Recognition of a TonB C-terminal domain by a minibinder

The edge of a beta strand offers backbone hydrogen bonds to almost any extended peptide, so a selective partner must also fit the surrounding side chains. That was the problem posed by the TonB C-terminal domain-containing protein of Lysobacter bugurensis, approached here with a 66-residue minibinder. Every structure and binding effect described was computed rather than measured.

Target sequence: MRHAPAFLLLIAALAPGLSVRAQESEYPQHMREVLEEHMRNAERHQGHPGKFAMYRRYVELDFGEGAFAREWTRRHGKRIAAPRPPLRAAGDGDPVSVNQPAPAYPPALARSGAGGTVVLVLSVDAEGAVTQVDVETSSGHAGLDAIAQATAYWWQFRPAYEHGNAVRSRVRVPVDFVPPR

Starting binder: MIEYKREVEIKYDKETGIYSAIYQYAIIDKDDVRKNRISVYYFEADSLEKVIEKVLNQIKLNIKSE

In the starting model, Ile38, Val40 and Tyr42 of the binder's third strand paired with the target backbone at Pro174, Asp176 and Val178. Each round made swaps in the working design, the best binder up to that point.

Round 1 tried p.Ser39Lys, replacing a third-strand serine that hydrogen-bonded to target Asp176. Our calculations indicated that the swap was neutral toward complex formation, and it was not kept. The binder shifted, and the lysine lay against Asp176 without a salt bridge. Charge attraction may merely have offset the lost hydrogen bond.

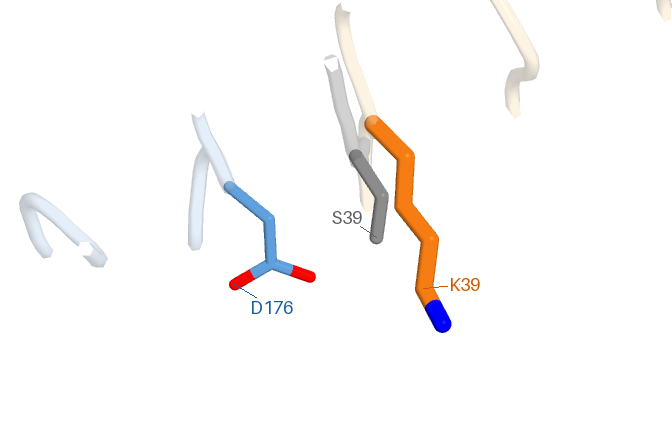
The p.Ser39Lys swap beside target Asp176, with the old side chain gray, the new one orange and the target blue. Dashes in these pictures mark polar contacts in a single prediction; a bond that most other predictions lack is treated as absent in the text.

Round 2 introduced p.Ile28Tyr on the second strand, where isoleucine rested on target Ser97. The variant was a weaker predicted binder than the working design and was dropped. Tyrosine kept that contact and hydrogen-bonded to target Gln100, but the binder moved and its Val33 left target Pro95. Accommodating the ring perhaps cost more than the bond returned.

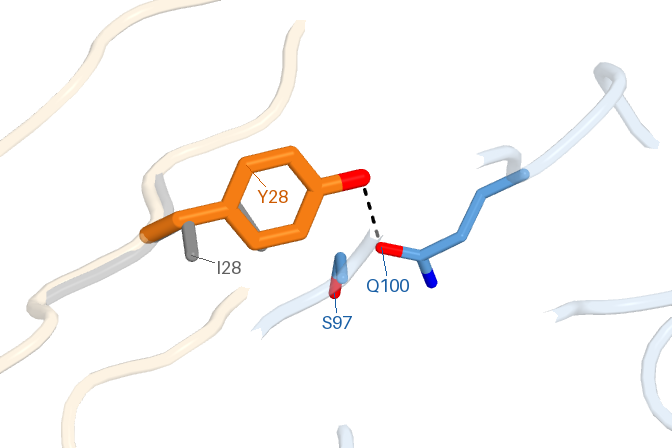
The p.Ile28Tyr swap with target Ser97 and Gln100.

In round 3 the binder was altered by p.Ile22Val/p.Tyr42Phe. Its second-strand Ile22 had grazed target Tyr105, while its Tyr42 lay among target Tyr105, Pro107, Ala110 and Pro180. The predicted grip tightened, and this became the working design. Phe42 kept those contacts, Val22 had no stable partner, and the repositioned binder brought Leu48 and Ile52 against target Phe7. A ring without a hydroxyl may have suited the largely nonpolar pocket, though neither swap was tested alone.

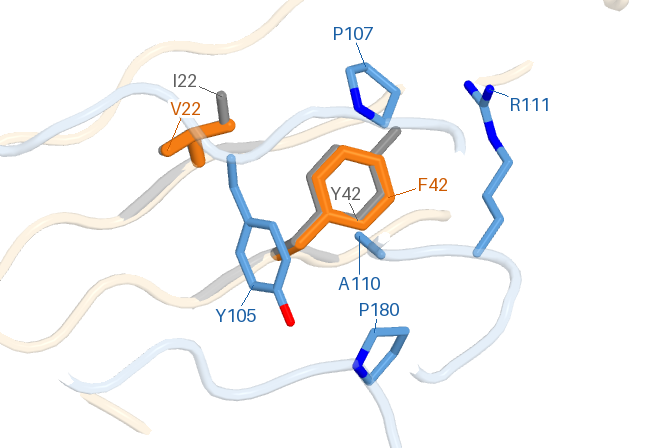
The p.Ile22Val/p.Tyr42Phe swaps with target Tyr105, Pro107, Ala110 and Pro180.

Round 4 applied p.Leu48Asp to the helical leucine touching target Phe7. Calculations indicated that it strongly disfavored complex formation, so leucine stayed. Aspartate still met Phe7 and hydrogen-bonded to target His3, but stripping water from a carboxylate in nonpolar surroundings was probably costly.

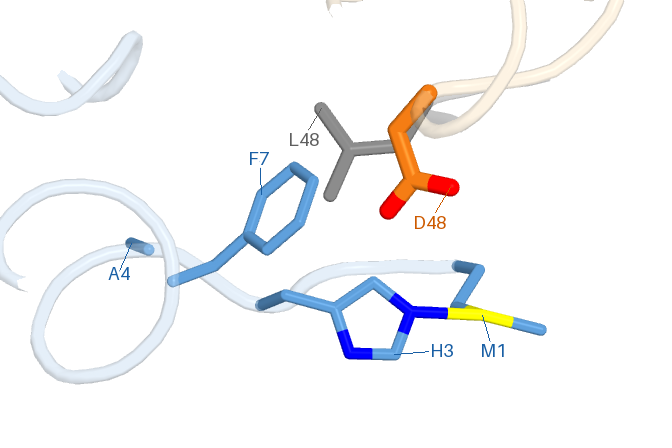
The p.Leu48Asp swap with target His3 and Phe7.

Round 5 tested p.Glu9Asp/p.Tyr19Phe/p.Val40Met. Binder Glu9 had brushed target Arg21 and Gln23, Tyr19 had brushed target Met1, and Val40 sat on target Pro103, Tyr105 and Phe177. The variant was predicted to be an equivalent binder and was set aside. Asp9 and Phe19 made no lasting contacts, while Met40 also reached target Ala102 and Val175. Losses elsewhere, including binder Ile38's contact with Val175, may have cancelled that gain.

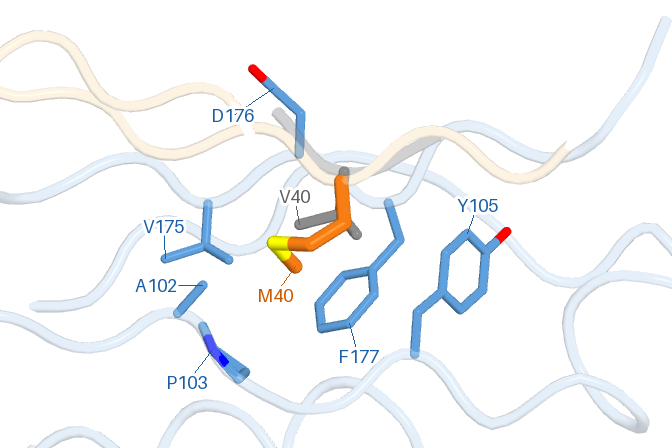
The p.Val40Met swap with target Ala102, Pro103, Tyr105, Val175 and Phe177.

Round 6 altered the binder by p.Arg6Gln/p.Tyr12Arg/p.Arg37Phe. On its first strand, Arg6 had bonded to the target backbone at Pro16, Gly17 and Ser19, and Tyr12 touched target Met1. Its Arg37 lay on target Pro174 and formed a salt bridge with Asp176. The predicted grip loosened greatly, and the swaps were discarded. The variant could not be placed reliably. Losing the salt bridge was one plausible cause, inseparable from the other changes.

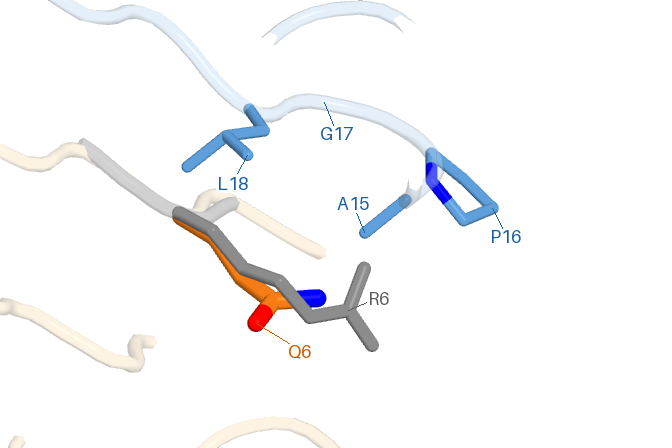
The p.Arg6Gln swap, overlaid on the earlier complex, with target Pro16, Gly17 and Leu18.

Round 7 brought p.Tyr19Lys/p.Phe42Leu, replacing the second-strand tyrosine near target Met1 and the ring in the target's Tyr105 pocket. Our calculations indicated that the pair strongly disfavored association, and it was rejected. No dependable complex emerged. Removing the rings might have disturbed both the interface and the binder's fold.

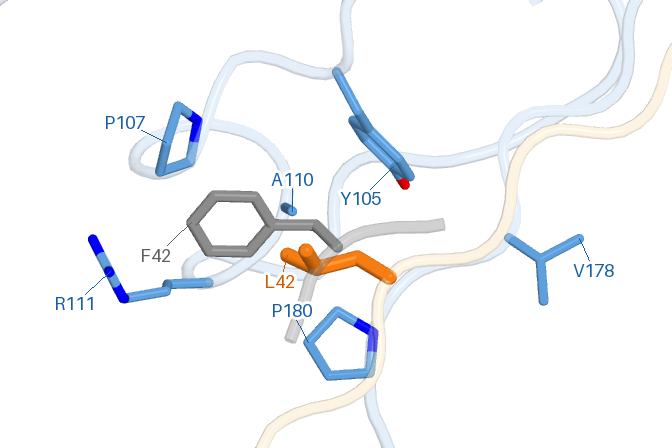
The p.Phe42Leu swap with target Tyr105, Pro107, Ala110 and Pro180.

Round 8 made the swaps p.Lys11Glu/p.Val33Ile/p.Ser39Thr. The binder's first-strand Lys11 had touched target Gln23 and Glu26, its loop residue Val33 lay on target Pro95 and Val171, and Ser39 bonded to target Asp176. The variant was a stronger predicted binder and became the working design. Glu11 and nearby Glu9 formed salt bridges with target Lys51, Ile33 extended to target Phe157, and Thr39 added packing to the Asp176 hydrogen bond. Charge pairing and fuller packing could both have contributed.

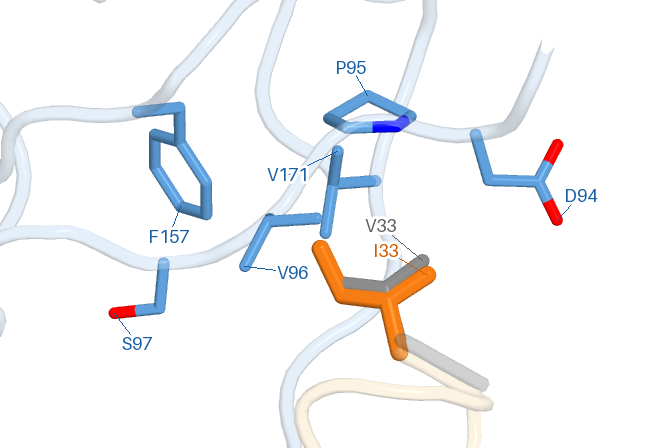
The p.Val33Ile swap with target Pro95, Phe157 and Val171.

In round 9 the binder was altered by p.Phe42Leu alone, at the ring contacting target Tyr105, Pro107, Ala110 and Pro180. Its computed grip loosened sharply, so phenylalanine remained. Leucine preserved the backbone bond to target Val178 but no longer reached Pro107, and binder Glu44 stopped packing against target Arg111. The pocket apparently needed the reach and flat face of a ring as well as hydrophobicity.

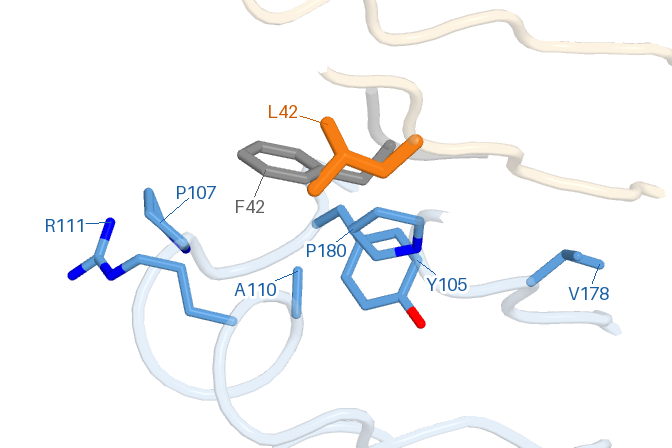
The p.Phe42Leu swap with target Tyr105, Pro107, Arg111 and Val178.

Round 10 tried p.Ile28Lys/p.Thr39Asp/p.Phe42Ile. Binder Ile28 had touched target Ser97 and Gln100, Thr39 bonded to target Asp176, and Phe42 filled its pocket. Calculations indicated that the set heavily disfavored complex formation, and it was dropped. No trustworthy arrangement was found. Loss of the ring was a likely contributor, as was repulsion between Asp39 and target Asp176.

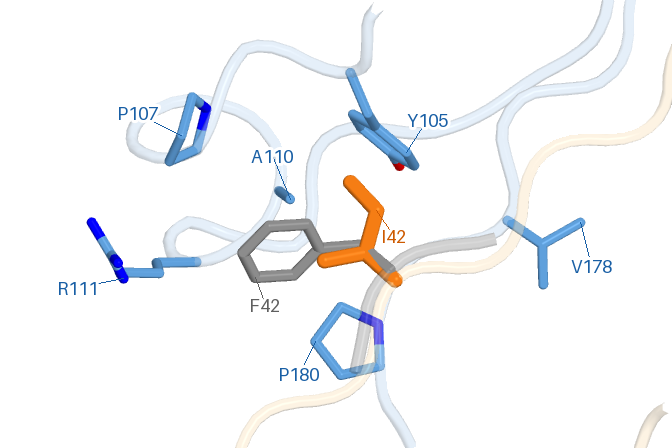
The p.Phe42Ile swap, overlaid on the earlier complex, with target Tyr105, Pro107, Ala110 and Pro180.

Round 11 introduced p.Gln24Ala on the second strand, where glutamine touched target Ala102 and bonded to the backbone of Pro103. The variant was predicted to bind more strongly than the working design and replaced it. Alanine only skimmed Ala102, and the shifted binder gave up contacts with target Ser97. These losses did not explain the gain, although a small side chain may have let the sheet settle more comfortably.

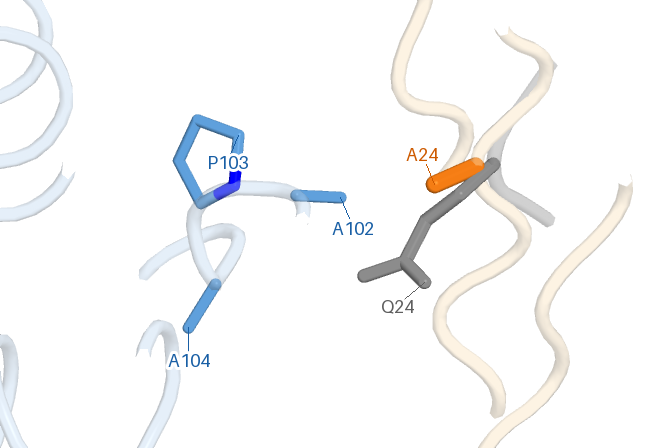
The p.Gln24Ala swap with target Ala102, Pro103 and Ala104.

Round 12 altered the binder by p.Glu11Arg/p.Ile33Asp. Glu11 had paired with target Lys51, and Ile33 covered target Pro95, Val96, Phe157 and Val171. The modelled grip loosened, and neither swap was kept. Arg11 bonded to target Gln23, the Lys51 salt bridges vanished, and Asp33 sat by target Asp94, making a backbone hydrogen bond but bringing like charges together. Poorer electrostatics and lost nonpolar packing were both plausible causes.

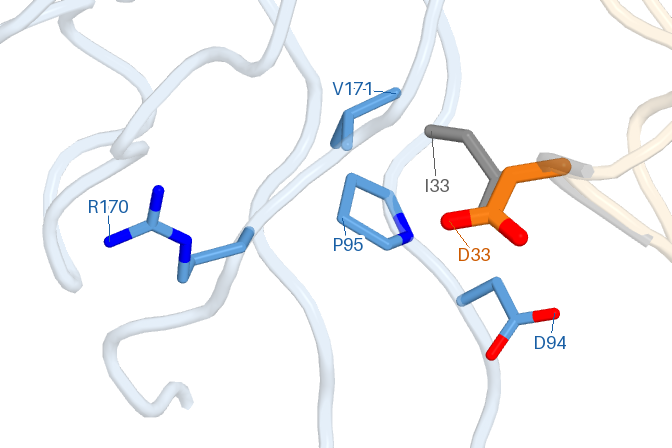
The p.Ile33Asp swap with target Asp94, Pro95 and Val171.

Round 13 tested p.Glu11Asp/p.Glu15Ile, changing a partner of target Lys51 and a loop residue with no persistent contact. Our calculations indicated a neutral effect on complex formation, and the working design stood. Ile15 stayed free, Asp11 lightly met target residues 23 to 25, and the Lys51 bridges again disappeared. Those bridges therefore seemed to contribute little.

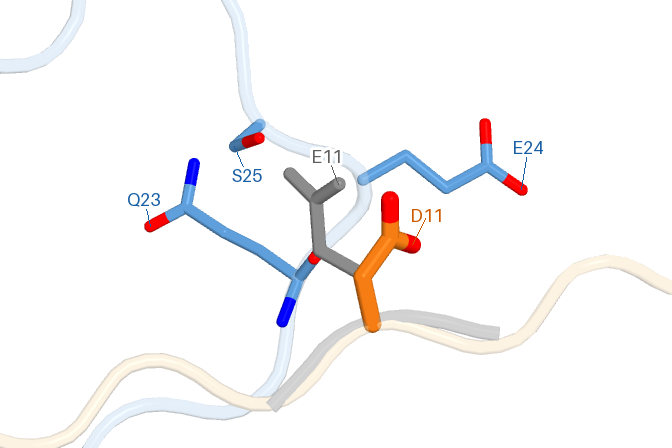
The p.Glu11Asp swap with target Gln23, Glu24 and Ser25.

Round 14 applied p.Ile38Gln to a third-strand side chain resting on target Gln100 and Trp155. The variant was an equivalent binder by prediction and was not adopted. Glutamine retained the strand pairing, touched target Ala102 and bonded to the Gln100 backbone. A polar contact apparently compensated for the lost packing.

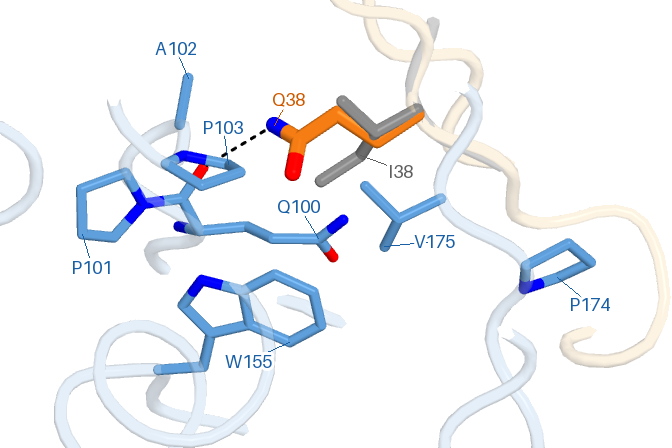
The p.Ile38Gln swap with target Gln100, Ala102 and Trp155.

In round 15 the binder received p.Val22Lys/p.Ala24Leu/p.Arg37Val. Val22 by now rested on target Tyr105, Ala24 skimmed target Ala102, and Arg37 engaged target Pro174 and Asp176. The predicted grip loosened severely, and the set was rejected. Without a credible complex, the cause remained uncertain: a buried charge, crowding or the missing salt bridge could each have mattered.

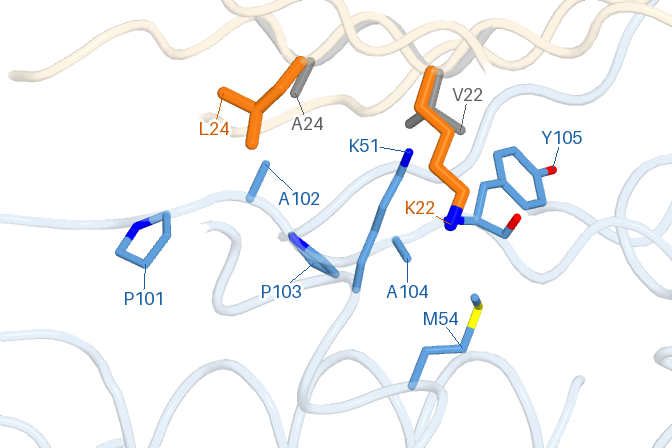
The p.Val22Lys/p.Ala24Leu swaps, overlaid on the earlier complex, with target Ala102, Pro103 and Tyr105.

Round 16 tried p.Glu9Trp/p.Glu15Phe. Binder Glu9 had bonded to target His48 and paired with Lys51, whereas Glu15 had no regular partner. The variant was a weaker predicted binder and was dropped. Trp9 lay on target Arg21 and Arg74, and Phe15 on target Tyr27 and Pro28, but the Lys51 bridges and binder Phe42's backbone bond to target Val178 were lost. The new rings may have drawn the binder out of alignment.

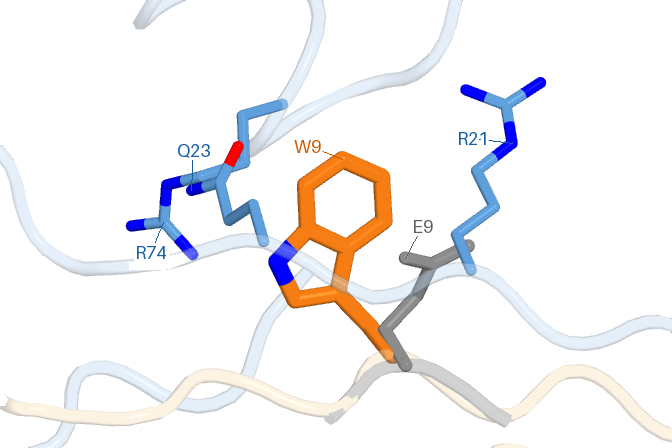
The p.Glu9Trp swap with target Arg21, Gln23 and Arg74.

The best design was that of round 11, carrying p.Lys11Glu/p.Ile22Val/p.Gln24Ala/p.Val33Ile/p.Ser39Thr/p.Tyr42Phe. It was predicted to bind far better than the start, through a confidently modelled interface.

Final binder: MIEYKREVEIEYDKETGIYSAVYAYAIIDKDDIRKNRITVYFFEADSLEKVIEKVLNQIKLNIKSE

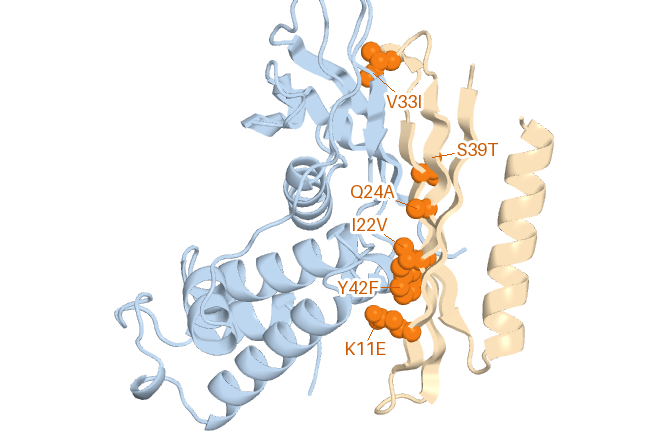
The final complex, with the target pale blue, the binder pale orange and side chains differing from the start as orange spheres.

Overall, the predictions favored a binder whose residues 38, 40 and 42 paired with the target's strand edge, with an aromatic ring at 42 as the clearest side-chain requirement. Position 38 tolerated isoleucine or glutamine, and 40 appeared to accept valine or methionine. Alanine was preferred to glutamine at 24, isoleucine to tyrosine at 28, and leucine to aspartate at 48. Combined swaps supported, less directly, a small nonpolar residue at 22, isoleucine at 33, and Arg37 and Thr39 facing target Asp176, while salt bridges to target Lys51 seemed optional. The predictions argued against leucine at 42 and, more tentatively, against isoleucine there, charges at 22 or 33, an acid at 39, and bulky rings at 9 and 15 that won peripheral contacts at the expense of strand pairing.